Side-chain changes in a nanobody designed against a DUF2283 domain-containing protein

The target is a DUF2283 domain-containing protein with this sequence: MKTCYDKEVDVLLIKLSNDKPEYGEDIGEGVIVHFSKEKLPVEIEILGAKRYLVTWLEQALEVSPDKKRLANLLSTTTS

The starting nanobody, numbered sequentially along its chain, is: QVQLQESGGGLVQAGGSLRLSCAASGRTFSIYIMGWFRQAPGKEREFVAAIYWKVGLAKYVDSVKGRFTISRDNSKNTVYLEMNSLKPEDTAVYYCGALPGGSLVRVQPEDVDYWGQGTQVTVSS

The two are predicted to dock like this:
Amino acid sequence: MKTCYDKEVDVLLIKLSNDKPEYGEDIGEGVIVHFSKEKLPVEIEILGAKRYLVTWLEQALEVSPDKKRLANLLSTTTS
Amino acid sequence: QVQLQESGGGLVQAGGSLRLSCAASGRTFSIYIMGWFRQAPGKEREFVAAIYWKVGLAKYVDSVKGRFTISRDNSKNTVYLEMNSLKPEDTAVYYCGALPGGSLVRVQPEDVDYWGQGTQVTVSS
């Protein structure tokens, strides 16, 4: 499994196999699954990936036993 | 099974503007990328701009940012390239390409499944 992130367009691409992607389907919320000719999933494409990363970090802060440590890390990366 | 037809090329003076069109016909896919590529004499075909068909998110090669705008009209199955502030180095044959399984992360000529025949753009100094 390989991931590629393009910061210019904020798109995260997750490769599930080396098969050629033949077509894609929009499954909602900016997530596209690409399929091979055999209709097997080969890639996941996430449009607006920063939004998902922020959401993941917010959820991690809620369940983290050390919310202060995580919040401090976020503060030091904003300058 | 997808056919692409470019139009709108021509001769224009430096600093001028052109609008290219690419009409798609035949079998369409639920999600794909449409793109513009160009090939100058003696050079390989290169990426210019691409757009997601349904969401309008676009990517450009650095040399055309701020000057070119890609757009689409889904009701007409047509993609446009508005080219402003044209320079002599923009002179090339411009090709429309369709990438049914493509992604803006990887938009190169080898990712194109269907090509149009091209339209000549010539920018005189």
């Amino acid at each position: 499994m390989k991931t590629c992130y393009d910061k210019e367009v904020d798109v995260l691409l997750i490769k599930l196999s080396n098969d050629k992607p033949e077509y894609g389907e929009d499954i909602g919320e900016g997530v596209i699954v690409h399929f091979s000719k055999e209709k097997l999933p080969v890639e996941i494409e996430i449009l607006g990936a920063k939004r998902y990363l922020v959401t993941w970090l917010e959820q991690a802060l809620e369940v983290s036993p050390d919310k202060k440590r995580l919040a401090n890390l976020l503060s030091t990366t904003t300058s | 099974q997808v056919q692409l037809q470019e139009s709108g090329g021509g001769l224009v003076q430096a600093g001028g503007s052109l609008r290219l069109s690419c009409a798609a016909s035949g079998r369409t896919f639920s999600i794909y990328i449409m793109g513009w590529f160009r090939q100058a004499p003696g050079k390989e075909r290169e990426f210019v701009a691409a757009i997601y068909w349904k969401v309008g998110l676009a990517k450009y090669v650095d040399s055309v940012k701020g000057r070119f705008t890609i757009s689409r009209d889904n009701s007409k199955n047509t993609v446009y390239l508005e080219m402003n502030s044209l320079k002599p180095e923009d002179t090339a044959v411009y090709y429309c390409g369709a990438l049914p399984g493509g992604s803006l992360v990887r938009v190169q000529p080898e990712d194109v499944d269907y090509w149009g025949q091209g339209t000549q753009v010539t920018v005189s100094s």

All structures and binding outcomes here are computed predictions rather than measurements.

Summary for Gly102Ile: a predicted setback. In the parent sequence, meaning the best design so far, Gly102 lies in the binder's CDR3 loop and only grazes target His34 and Glu45. With isoleucine there, the complex cannot be modelled confidently. Glycine takes little room and permits unusual backbone angles, and a branched side chain may sacrifice either advantage.

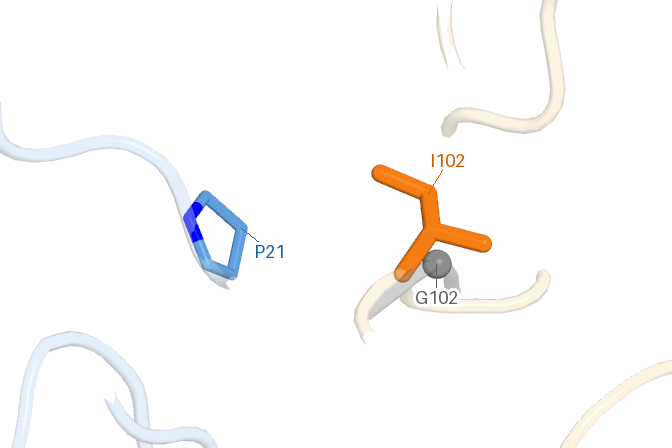
Gly102Ile near target Pro21, with the old side chain in gray, the new one in orange and target residues in blue. The close-ups each come from a single predicted structure, whose polar contacts are dashed; the description keeps to bonds found in a majority of the models.

Introduced into this binder, Ile31Leu is predicted to be roughly neutral for binding. Neither side chain at this CDR1 position keeps steady contact with the target. The neighboring binder residue, Tyr32, now rests against target His34 and hydrogen-bonds to Glu45, but with no clear benefit, so Ile31 stays.

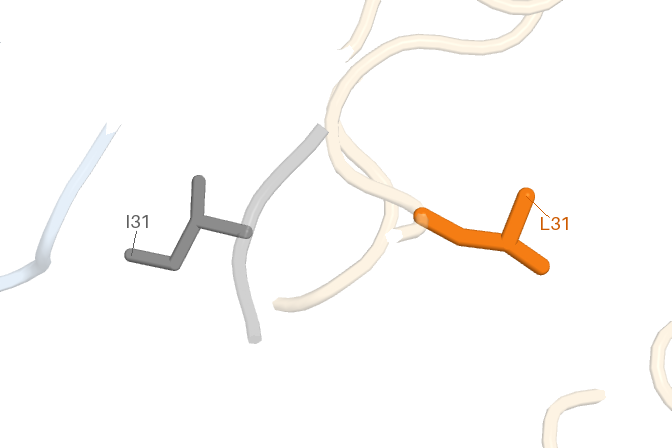
Ile31Leu, with the old binder overlaid on the new pose and no target residue close enough to draw.

Relative to the parent sequence, Ser103Gly makes the predicted interaction weaker. Ser103 in CDR3 sits against target Leu13 and hydrogen-bonds to Glu45. Glycine has no hydroxyl to offer that carboxylate and also loosens the backbone, which may be why no reliable binding arrangement emerges.

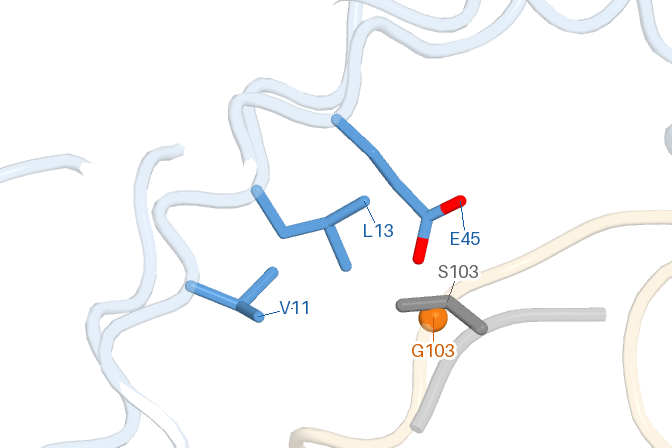
Ser103Gly with target Val11, Leu13 and Glu45.

For the Lys59Ala variant, we'd expect weaker binding than the parent's. Lys59 in CDR2 forms a salt bridge with target Asp6 and leans on Val9. Alanine has neither the charge nor the reach for these roles, a likely reason the binder's placement becomes uncertain.

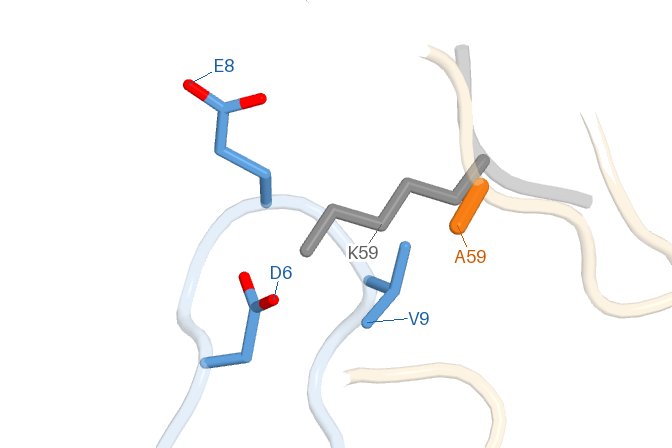
Lys59Ala with target Asp6, Glu8 and Val9.

The Tyr32His variant is predicted to engage the target more strongly than the parent does. Tyr32 in CDR1 has no steady contact in the parent, whereas histidine lies against target His34 and hydrogen-bonds to Glu45. CDR3 adjusts too: the backbone hydrogen bond to target His34 passes from Gly101 to Gly102, Ser103 settles against target Glu45, and Val105 reaches target Asp6. Meanwhile, Leu104 leaves target Val9 and Arg106 leaves target Leu13.

Tyrosine makes similar contacts in the Ile31Leu variant without a clear gain, so the smaller ring may simply fit this spot better. His32 joins the parent sequence.

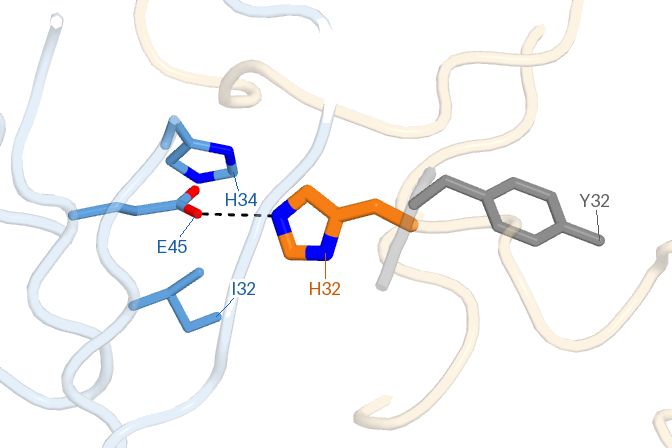
Tyr32His with target Ile32, His34 and Glu45.

Summary for His32Asn/Pro100Leu: a large predicted setback, with no dependable model of the complex. Asparagine can hydrogen-bond, but it lacks the ring that His32 lays against target His34. Pro100 in CDR3 only brushes target Glu22, Tyr23 and Gly24, yet its rigidity may help shape the loop. Either change could be responsible.

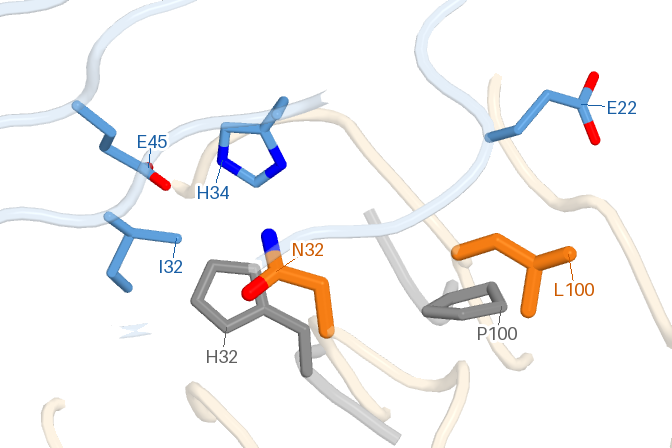
His32Asn/Pro100Leu with target Glu22, Ile32, His34 and Glu45.

Introduced together, His32Asn/Val105Tyr are a major setback for predicted binding. Besides giving up the histidine ring, this variant replaces a CDR3 valine that nestles against target Asp6, Val11 and Leu13. Tyrosine may be too large for that spot. The binder finds no convincing position, but the two changes cannot be judged separately.

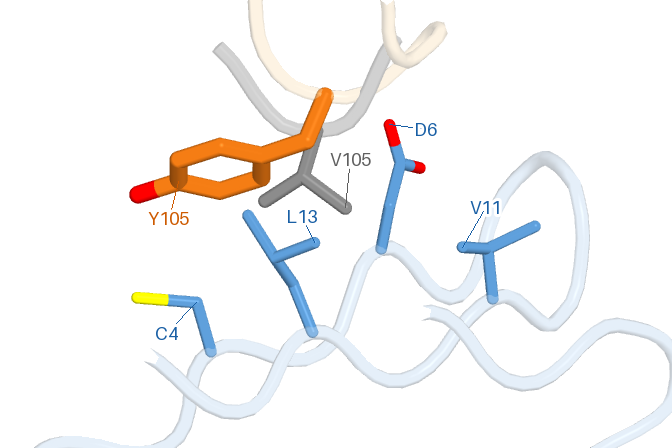
Val105Tyr with target Cys4, Asp6, Val11 and Leu13.

Relative to the parent sequence, Leu57Ile/Val105Gln makes the modelled interaction much weaker, and the binding geometry is left unresolved. Leu57 in CDR2 is only just in reach of target Val9, and isoleucine keeps its greasy character. Glutamine at 105 puts a longer, polar group where valine meets target Val11 and Leu13. That looks the likelier cause, though neither change is tried alone.

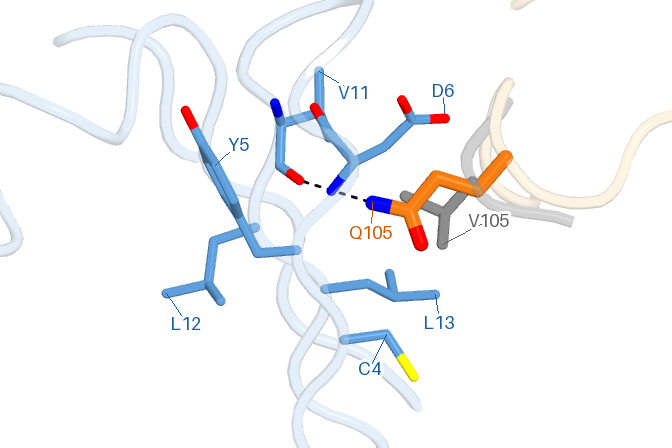
Val105Gln with target Cys4, Tyr5, Asp6, Val11, Leu12 and Leu13.

For the Arg106Leu variant, we'd expect stronger binding than the parent's. This CDR3 arginine forms a salt bridge with target Glu43 in the starting design, but has no steady contact in the current parent. Leucine settles against target Leu13, and binder Tyr60, in the framework, gains a backbone hydrogen bond to target Glu8. A nonpolar side chain plausibly suits this exposed hydrophobic strand residue better than a flexible, charged one. Leu106 is carried forward.

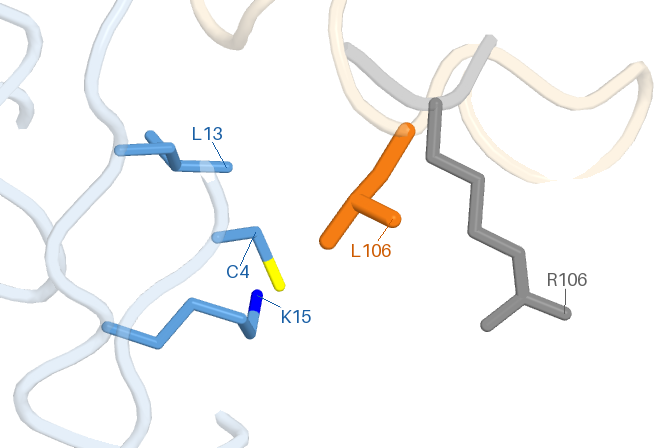
Arg106Leu with target Cys4, Leu13 and Lys15.

The Ser103Lys variant is predicted to engage the target far less strongly than the parent does. Lysine might seem a natural partner for target Glu45, but serine already hydrogen-bonds to it while fitting closely against both it and target Leu13. With lysine, no trustworthy complex forms in the model. Since glycine also fares worse, the position appears to need a side chain that is both small and able to hydrogen-bond.

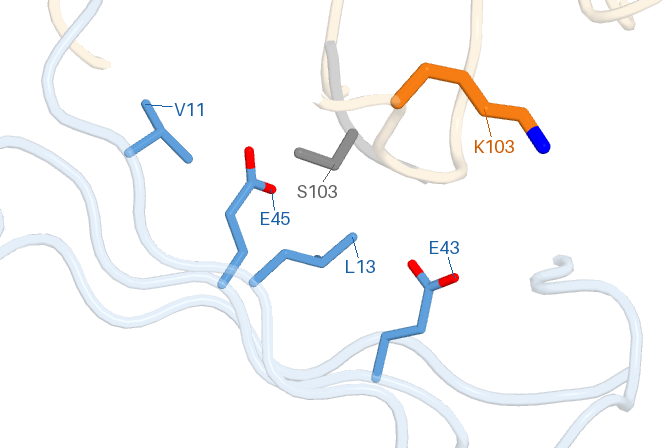
Ser103Lys with target Val11, Leu13, Glu43 and Glu45.

Summary for Gly101Ala/Gly102Pro: a large predicted setback. In the parent's CDR3, Gly101 skims target Pro21 through Gly24 and His34, while the Gly102 backbone hydrogen-bonds to target His34. Alanine adds bulk, and proline restricts the backbone and removes its amide hydrogen. Either could disturb the loop enough to explain why the binder can no longer be placed with confidence.

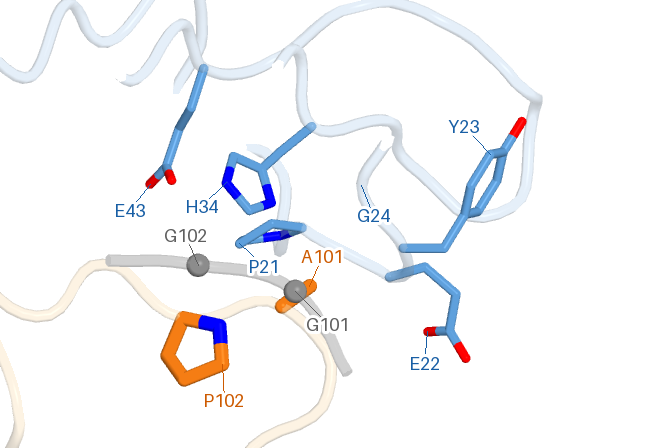
Gly101Ala/Gly102Pro with target Pro21, Glu22, Tyr23, Gly24, His34 and Glu43.

Introduced into this binder, Val55Trp leaves predicted binding about the same. Val55 in CDR2 touches target Leu47, and the larger tryptophan reaches target Ile32 as well. Binder Lys54 gains a salt bridge with target Asp26, but Lys59 loses its close fit against target Glu8, and Tyr60 its backbone hydrogen bond to that residue. The gains and losses may cancel, and the parent keeps valine.

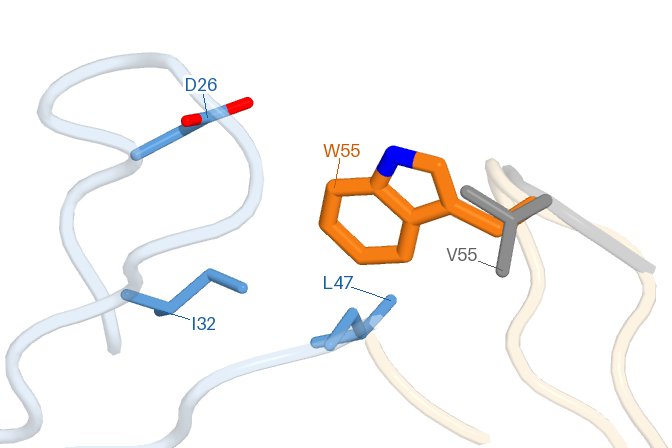
Val55Trp with target Asp26, Ile32 and Leu47.

Relative to the parent sequence, Gly101Phe makes the predicted interaction much weaker. Glycine's light contact with target Pro21 through Gly24 and His34 might suggest a gap to fill, yet adding a ring leaves no credible bound arrangement. The loop probably passes too close to the target for such bulk, or needs glycine's backbone freedom.

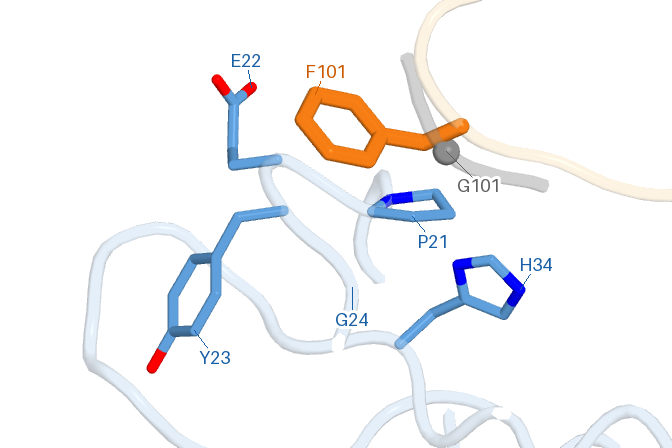
Gly101Phe with target Pro21, Glu22, Tyr23, Gly24 and His34.

For the His32Asp variant, we'd expect far weaker binding than the parent's, and the model settles on no clear complex. Aspartate removes the ring that meets target His34 and puts a negative charge where histidine hydrogen-bonds to target Glu45. Repulsion is a plausible cause. The poor showing of both variants carrying neutral Asn32 hints that the ring matters too, although each includes a second change.

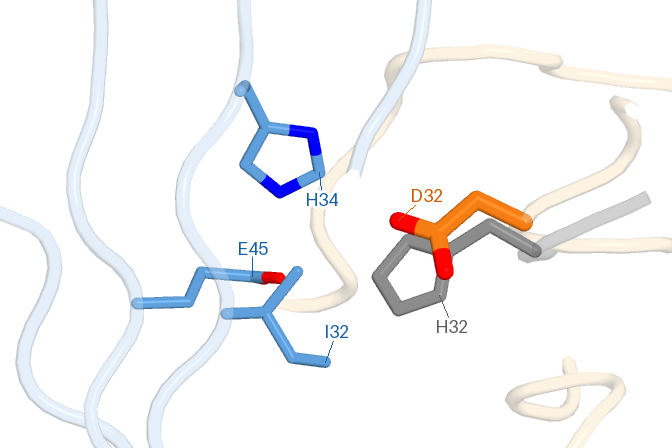
His32Asp with target Ile32, His34 and Glu45.

The Val55Trp/Leu57Arg variant is predicted to engage the target more strongly than the parent does. Where valine meets only target Leu47, tryptophan now spreads across Val9, Val11, Leu47 and Gly48. Leu57 merely grazes target Val9, whereas arginine lies along it and hydrogen-bonds to its backbone. Binder Tyr52 also gains contact with that valine.

Because Val55Trp alone is neutral, the gain seems to need Arg57, acting either by itself or by helping the tryptophan settle on this hydrophobic patch. Both changes enter the parent sequence.

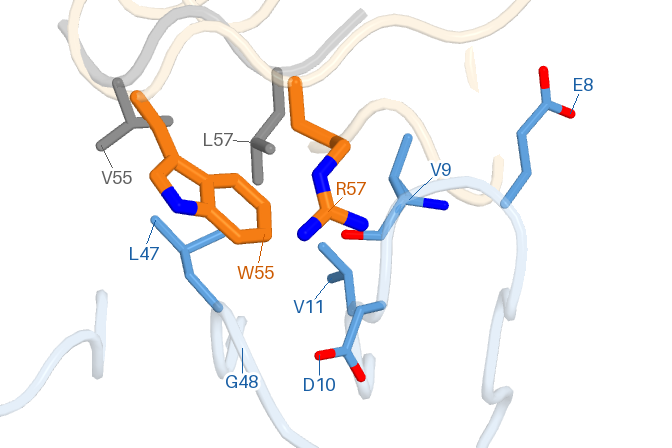
Val55Trp/Leu57Arg with target Glu8, Val9, Asp10, Val11, Leu47 and Gly48.

Summary for Tyr52Leu/Arg57Tyr: a predicted setback. Tyr52 in CDR2 covers target Val9, Val11, Glu45 and Leu47 and hydrogen-bonds to Glu45, while leucine retains only the Leu47 contact. Tyrosine at 57 trades arginine's hold on target Val9 for contact with Val11 and Leu47 and a hydrogen bond to the Gly48 backbone.

Binder Trp55 moves off target Val9, Val11 and Gly48 and onto Asp26. Binder Lys54 forms a salt bridge with that aspartate, and His32 reaches target Ile32. These new contacts apparently fail to make up for the lost ones, though the blame cannot be assigned to either change alone.

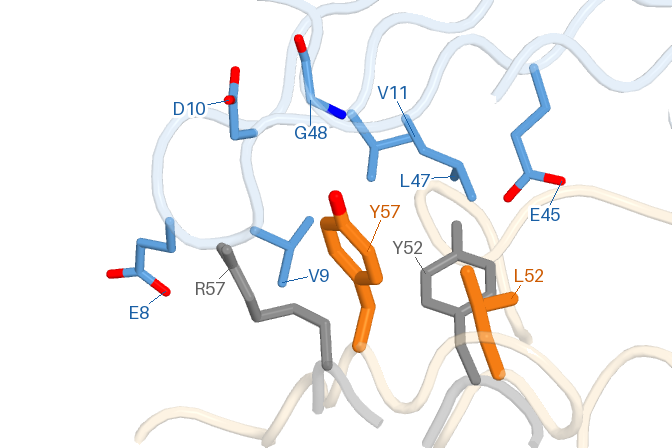
Tyr52Leu/Arg57Tyr with target Glu8, Val9, Asp10, Val11, Glu45, Leu47 and Gly48.

The best design overall carries Tyr32His/Val55Trp/Leu57Arg/Arg106Leu. It is predicted to bind far better than the starting nanobody, although its modelled interface is only moderately confident. Its sequence is: QVQLQESGGGLVQAGGSLRLSCAASGRTFSIHIMGWFRQAPGKEREFVAAIYWKWGRAKYVDSVKGRFTISRDNSKNTVYLEMNSLKPEDTAVYYCGALPGGSLVLVQPEDVDYWGQGTQVTVSS

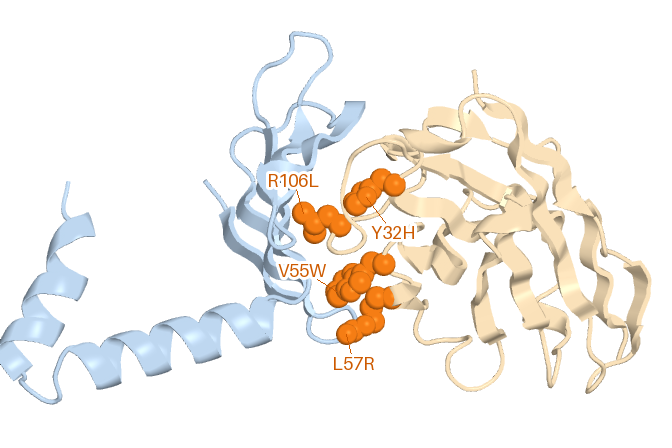
The final complex, with the target in pale blue, the binder in pale orange and side chains that differ from the start as orange spheres.

For this target, the predictions favor a binder that covers the hydrophobic surface formed by target Val9, Val11, Leu13 and Leu47. Aromatic side chains at binder positions 52 and 55 cover one side, accompanied by Arg57 bonding to the target Val9 backbone. Compact nonpolar residues, Val105 and Leu106, cover the Leu13 side.

The favored design also gives the target's charges suitable partners. Target Glu45 takes hydrogen bonds from binder His32, Tyr52 and Ser103, with the histidine ring also resting on target His34. Binder Lys59 pairs with target Asp6, Lys65 with target Glu8, and Asp113 with target Lys20, though only the first of these is probed by a change. Glycines at binder positions 101 and 102 appear to let CDR3 run close enough for a backbone hydrogen bond to target His34.

The predictions argue against adding bulk at those glycines, placing an acid at binder position 32, removing or greatly lengthening the side chain at 103, and stripping the lysine from 59. Less certainly, since the changes come in pairs, they disfavor large or polar residues at 105 and replacing Tyr52 and Arg57.